# Reshaping a nanobody against CutA

The target was the divalent-cation tolerance protein CutA from Magnetococcales.

Target sequence: MAMILIWSTLPKEEMALQLGQQLVEEQLVACAHLLPAGRSVYRWQGALQQEVEWTLLLKTRESLYSQVERRLRELHPYEVPEIMATAVVQVWQGYLDWVQASAPEQSMENA

Starting nanobody, numbered sequentially along the chain: QVQLQESGGGLVQPGGSLRLSCAASGTIISRRALGWYRQAPGKERELVASIGRGDGTIYAESVEGRFTISRDNVKNTLYLQMNSLKPEDTAMYYCRDFNRDSWGQGTQVTVSS

Co-folded model of the target and the binder:
């Protein structure tokens, strides 16, 4: 079973933490790791932007991507939020077992 | 200029209810990510409820099941329905747009017997 990392950036630390905690409580992710504040540089509506943001790193099974994405879209403050997955090519089996137990496959359930 | 005005606070007995309002001017609150924070004396502000652009809601563990965040797009107002109030809920309450740094004036909620 494939493991993925899901990346999303948010504009407030406490909101990002609250969101990460919610996803863990809903068993959509095994872990939500909030990175320290960073600076994002990007162009938006024709203007260069520089913003302080927090990256939320979510560790879960690939089969839950769509459910995590849907939940993030419901909760996220941005109009075009960063929601993207990277594949975990190799992982120690003990950690993978823990991830799968903590984020079990879910039926067609809508929270 | 976006401005947020809180109201609806007051003195209430334990177990009582209040509904806080956050009226927005200078913008429309539909599809905005907004939150209610509170600050008790001597404590830091804490986020107690949030509503995302897609209307998903999250609550702090201390208020889950007792508080409900909602918005009325016709009245351009964010609400916090507070039920089963406890003395620990005594605080100044603020609403905030997560995409901005501004704070409202706040509204005081006091829960005492």
């Amino acid at each position: 079973m494939a493991m993925i990392l899901i990346w999303s950036t948010l504009p407030k630390e406490e909101m990002a933490l609250q969101l990460g905690q919610q996803l863990v409580e809903e068993q959509l992710v095994a872990c939500a790791h909030l990175l320290p504040a960073g600076r994002s540089v990007y162009r938006w509506q024709g203007a260069l932007q520089q913003e302080v943001e927090w990256t939320l790193l979510l560790k879960t099974r690939e089969s839950l991507y769509s459910q995590v994405e849907r939940r993030l879209r419901e909760l996220h403050p941005y109009e075009v939020p960063e929601i993207m997955a990277t594949a975990v090519v190799q992982v120690w089996q003990g950690y993978l077992d823990w991830v799968q137990a903590s984020a079990p496959e879910q039926s067609m359930e809508n929270a | 200029q976006v401005q947020l005005q809180e109201s609806g606070g007051g003195l209430v007995q334990p177990g009582g209810s209040l509904r806080l309002s956050c009226a927005a001017s200078g913008t429309i609150i539909s599809r905005r990510a907004l939150g209610w924070y509170r600050q008790a004396p001597g404590k830091e502000r804490e986020l107690v409820a949030s509503i995302g652009r897609g209307d998903g809601t999250i609550y702090a563990e201390s208020v889950e099941g007792r508080f409900t965040i909602s918005r009325d797009n016709v009245k351009n107002t964010l609400y916090l329905q507070m039920n089963s109030l406890k003395p620990e809920d005594t605080a100044m309450y603020y609403c905030r747009d997560f995409n901005r740094d501004s704070w409202g004036q706040g509204t005081q909620v006091t829960v005492s017997s």

Every structure and outcome here reflects how a prediction model saw the interface, and none was measured in a lab.

## 1. G54E and F98Y

Together, G54E and F98Y were predicted to destabilize the complex severely, leaving the starting nanobody as the incumbent. Its CDR2 residue Gly54 made a backbone hydrogen bond with target Glu74, while Phe98 in CDR3 lay against target Lys12 and Met15. The variant could not be placed reliably. Glutamate may have been repelled by Glu74, or the added hydroxyl may have fitted badly, but the two effects could not be separated.

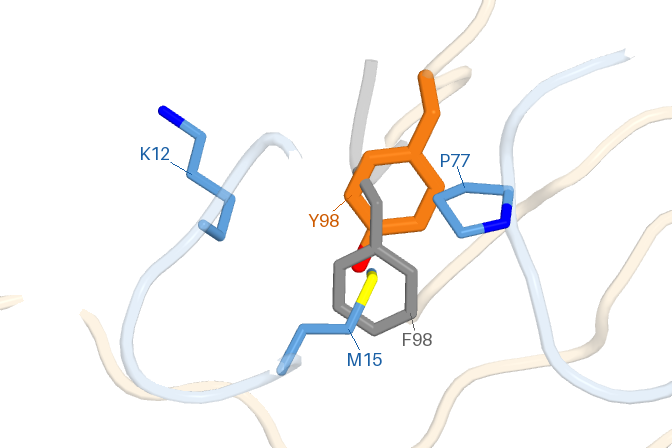
F98Y, with the old side chain in gray, the new one in orange, and target Lys12, Met15 and Pro77 in blue. Here and below, any dashes link polar atoms that lie close in one sampled model; a bond that most other predictions lack is treated as absent in the text.

## 2. R53S

R53S gave a much poorer predicted binder. Arg53 in CDR2 had shared a backbone hydrogen bond with target His76 and rested against Pro77, Tyr78 and Glu79. With serine, no dependable pose emerged. In this sequence context, the loop may have needed the packing of a larger side chain.

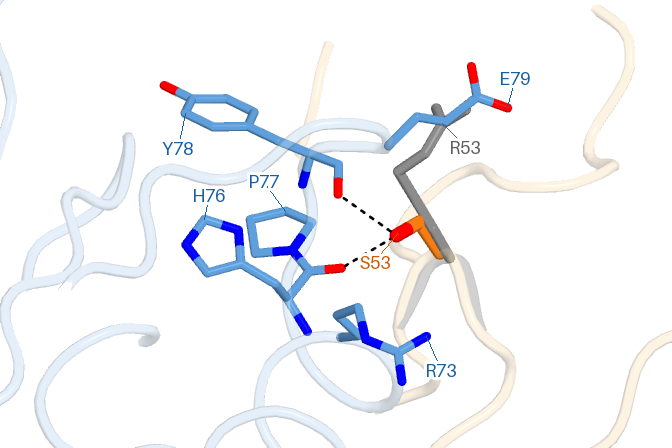
R53S beside target His76, Pro77, Tyr78 and Glu79.

## 3. A33S and R53Y

The pairing of A33S with R53Y was computed to be unfavorable. Both Ala33 in CDR1 and Arg53 in CDR2 had touched target Pro77. An extra hydroxyl and a rigid aromatic ring might have crowded that proline, though the uncertain pose implicated neither replacement in particular.

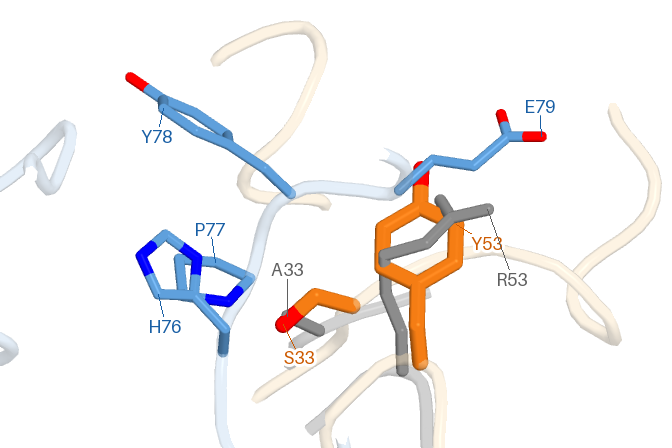
A33S and R53Y around target His76, Pro77, Tyr78 and Glu79.

## 4. G52R

With G52R, the nanobody was predicted to bind far more weakly. Its Gly52 had only grazed target Glu74, Leu75 and His76, and the variant had no clear placement. Light contact need not mean spare room: glycine probably let CDR2 approach the target backbone closely.

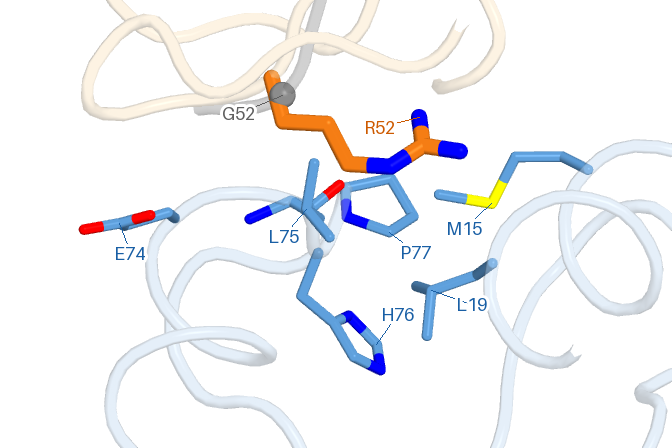
G52R overlaid on the incumbent's pose, near target Glu74, Leu75 and His76.

## 5. D101Y

D101Y was predicted to be very harmful. Asp101 in CDR3 had formed a salt bridge with target Lys12, which neutral tyrosine could not reproduce. Losing that pairing may explain why no convincing complex was found.

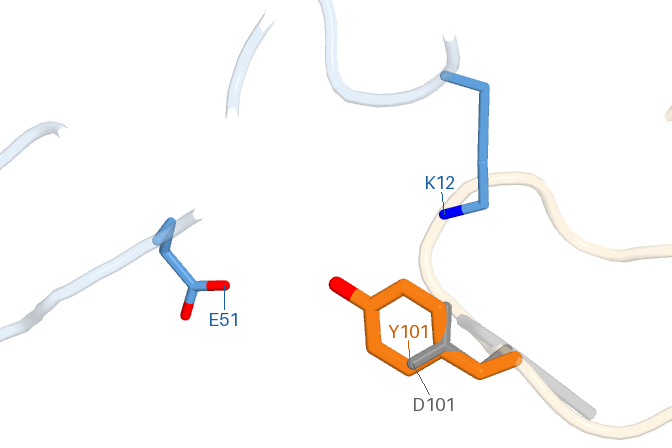
D101Y overlaid on the incumbent's pose, with target Lys12 and Glu51.

## 6. S50D and D55Y

Combining S50D and D55Y was computed to be strongly unfavorable. In CDR2, Ser50 had hydrogen-bonded to target Gln18, and Asp55 had brushed target Glu74. The new pose was unreliable. Either a partly buried charge at position 50 or a bulky ring in the glycine-rich turn could have been responsible.

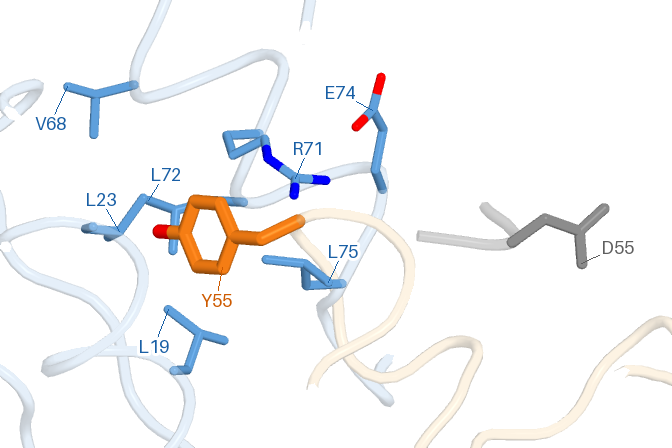
D55Y overlaid on the incumbent's pose, near target Arg71, Glu74 and Leu75.

## 7. D101E

D101E made the nanobody a poorer predicted binder. Glutamate kept the charge that had paired Asp101 with target Lys12, yet the variant lacked a trustworthy pose. Since it added only one methylene group, reach and geometry apparently mattered alongside charge.

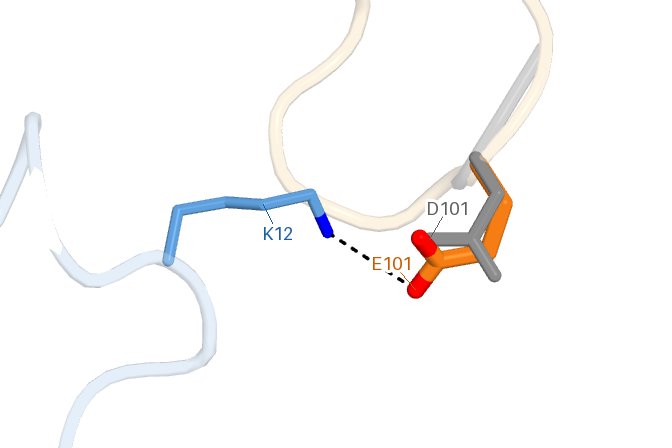
D101E next to target Lys12.

## 8. G54P

G54P was predicted to destabilize the complex greatly. The backbone of binder Gly54 had bonded to that of target Glu74, whereas the variant found no settled position. Proline, with no amide hydrogen and a restricted backbone, probably suited this turn poorly.

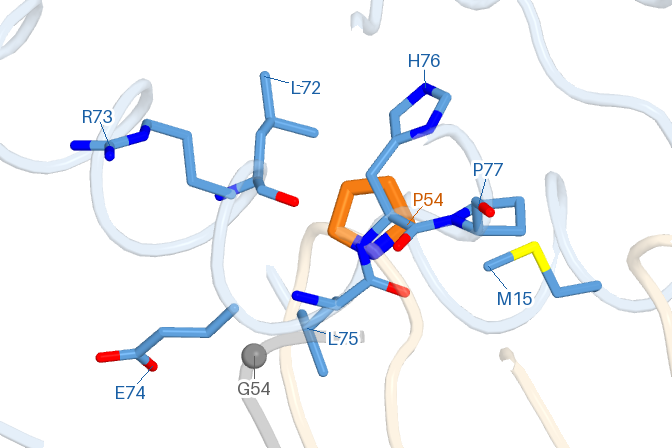
G54P overlaid on the incumbent's pose, near target Arg73, Glu74 and Leu75.

## 9. G54Y

Much weaker binding was predicted for G54Y. Again, no reliable pose preserved the bond to target Glu74. Tyrosine did have an amide hydrogen, so the common problem at binder position 54 was more likely the loss of glycine's small size or backbone freedom.

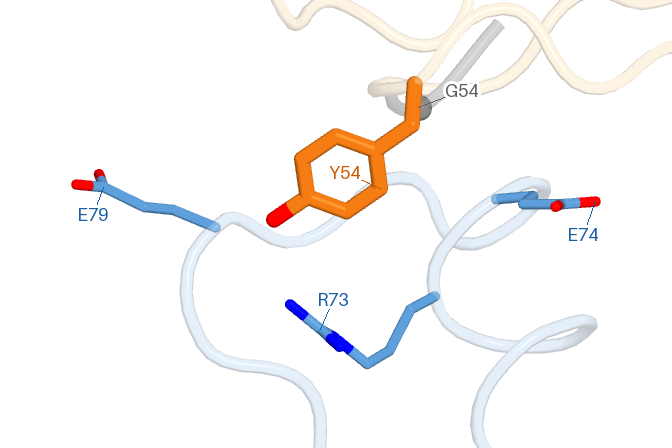
G54Y overlaid on the incumbent's pose, with target Arg73, Glu74 and Glu79.

## 10. G56R

G56R was computed to be highly unfavorable. Binder Gly56 had supplied another backbone hydrogen bond to target Glu74. Arginine near a glutamate might look attractive, but the variant could not be docked with confidence, suggesting that close backbone fit outweighed any charge attraction.

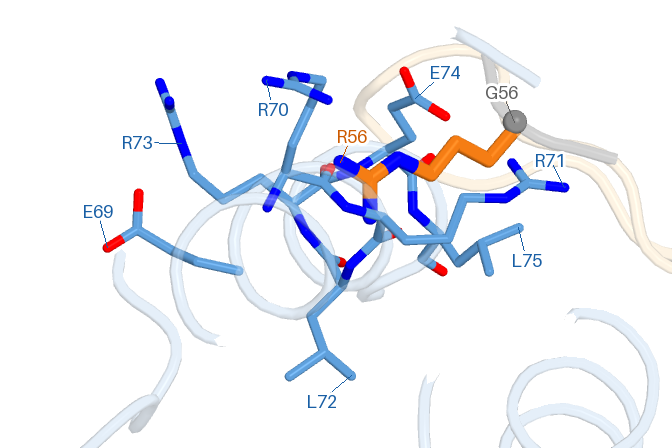
G56R overlaid on the incumbent's pose, near target Arg70, Arg71, Arg73 and Glu74.

## 11. G52S

The G52S variant was a far poorer predicted binder, so the starting sequence remained the incumbent. Binder Gly52 had skimmed target Glu74, Leu75 and His76, and serine left the pose unresolved. Even a small side chain seemed too much here.

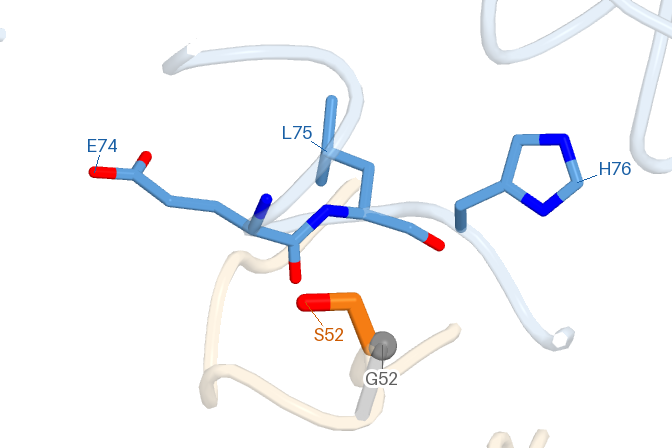
G52S overlaid on the incumbent's pose, beside target Glu74, Leu75 and His76.

## 12. A33G

A33G was predicted to stabilize the complex substantially, and this variant became the incumbent. Ala33 in CDR1 had pressed on target Pro77, which glycine only brushed. Elsewhere, binder Phe98 gained packing against Pro77, and the backbone of framework Leu47 gained a hydrogen bond to target Gln18. Removing one methyl group may have let the surfaces settle closer together.

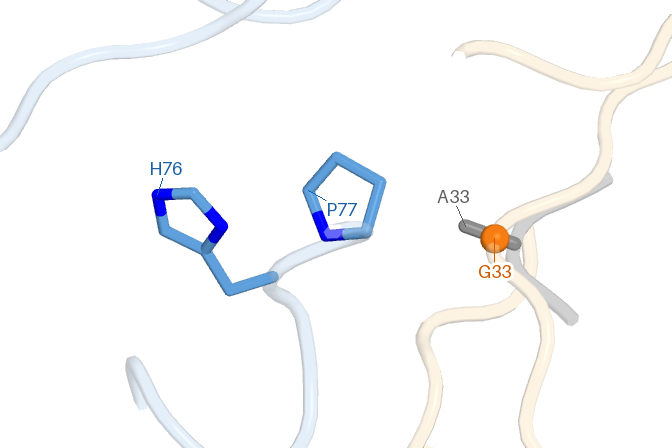
A33G beside target His76 and Pro77.

## 13. R53H

Added on top of A33G, R53H was predicted to be helpful and was carried forward. Histidine kept the backbone bond to target His76 and the packing against Tyr78 and Glu79, but gave up arginine's contact with Pro77. Binder Asp55 gained a backbone bond with target Glu74, while binder Leu47 lost its bond to Gln18. The compact ring may have seated CDR2 better, although this exchange of contacts did not clearly explain the gain.

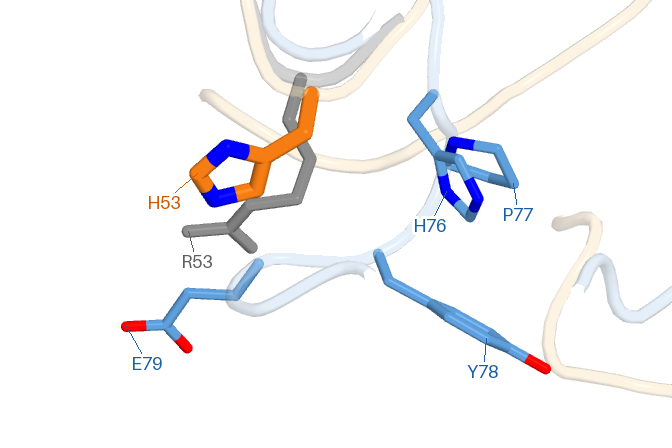
R53H alongside target His76, Pro77, Tyr78 and Glu79.

## 14. G33D and D55Y

A variant carrying G33D and D55Y was predicted to bind much more weakly and was dropped. Binder Gly33 had sat lightly against target Pro77, and Asp55 had made a backbone bond to target Glu74. No credible pose remained. Aspartate plausibly overfilled the space opened at position 33, but D55Y, now part of two unfavorable pairs, could also have been the cause.

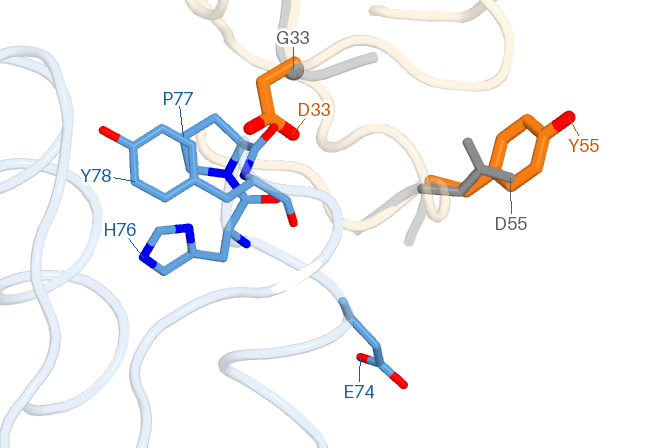
G33D and D55Y overlaid on the incumbent's pose, with target Glu74, His76, Pro77 and Tyr78.

## 15. I28T

I28T was predicted to be harmless but brought no clear gain, so the incumbent kept Ile28. Neither side chain at this CDR1 position made a steady target contact. The backbone bond between binder Asp55 and target Glu74 disappeared, suggesting that it contributed little.

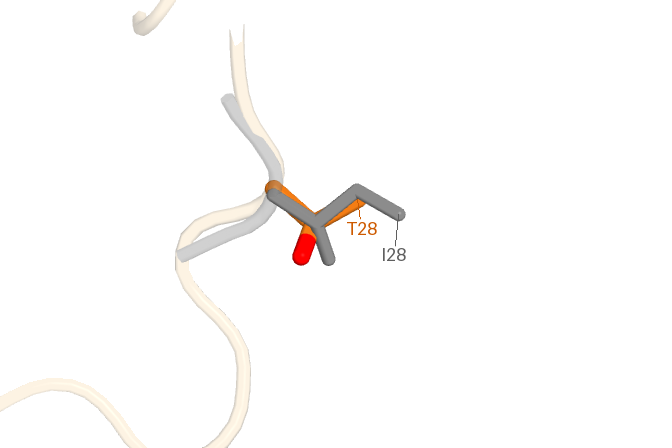
I28T, with no target residue close enough to be drawn.

## 16. H53S and N99Q

With H53S and N99Q, the nanobody was predicted to bind more tightly, and both replacements were kept. Ser53 surrendered histidine's packing but retained the backbone bond to target His76 and added hydrogen bonds to the backbone of His76 and Tyr78. In CDR3, Gln99 leaned on target Tyr78, as Asn99 had. CDR1 also engaged further: Arg31 packed against target Glu79 and formed a salt bridge with it, and Gly33 made a backbone bond with target Pro77.

Serine at position 53 had been strongly unfavorable in variant 2. Gly33, Gln99 or both may have brought its hydroxyl within reach of the target backbone. Neither new replacement was tested alone on this incumbent, so the credit belonged to the pair.

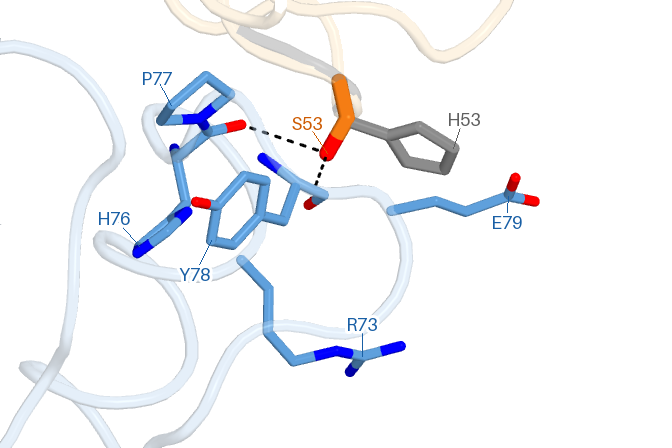
H53S among target Arg73, His76, Pro77, Tyr78 and Glu79.

## 17. G52S

On the updated incumbent, G52S was predicted to be very harmful and was not kept. As in variant 11, binder Gly52's light touch on target Glu74, Leu75 and His76 gave way to an uncertain pose. The neighboring replacements had apparently made no room for a side chain.

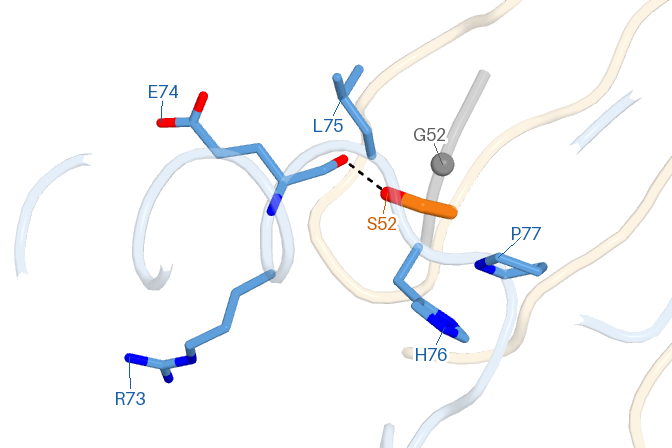
G52S overlaid on the incumbent's pose, near target Glu74, Leu75 and His76.

## The resulting nanobody

Variant 16 was the best overall, differing from the start by A33G, R53S and N99Q. It was a far better predicted binder than the starting nanobody, with a confidently modelled interface.

Final sequence: QVQLQESGGGLVQPGGSLRLSCAASGTIISRRGLGWYRQAPGKERELVASIGSGDGTIYAESVEGRFTISRDNVKNTLYLQMNSLKPEDTAMYYCRDFQRDSWGQGTQVTVSS

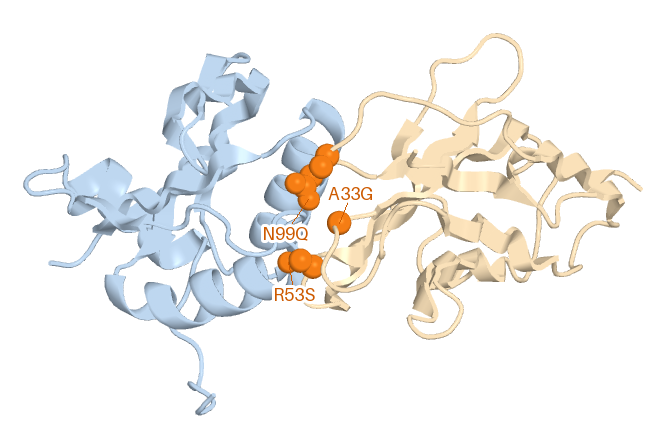
The final complex, with the target in pale blue, the binder in pale orange and the side chains that differ from the start as orange spheres.

## What CutA wants from a binder

The predictions favored a close backbone fit along target Glu74 to Glu79. That meant glycine at binder positions 33, 52, 54 and 56, with Arg31 supplying a positive partner for Glu79. Position 53 depended on context: a small hydrogen-bonding serine was favored alongside Gly33 and Gln99, but not in the starting sequence.

Around target Lys12, the predictions favored the short acidic side chain of binder Asp101 over glutamate or tyrosine. The binder's aromatic Phe98 covered target Lys12, Met15 and Pro77. Other modelled contacts were never tested individually: binder Tyr37 and Arg96 gave target Glu14 a hydrogen bond and a salt bridge, Ser50 bonded to target Gln18, and the hydrophobic Leu47 and Ile58 lay along the helix bearing Gln18.

The predictions argued against adding side chains to the CDR2 glycines, enlarging position 33, or treating a lightly contacting residue as free space.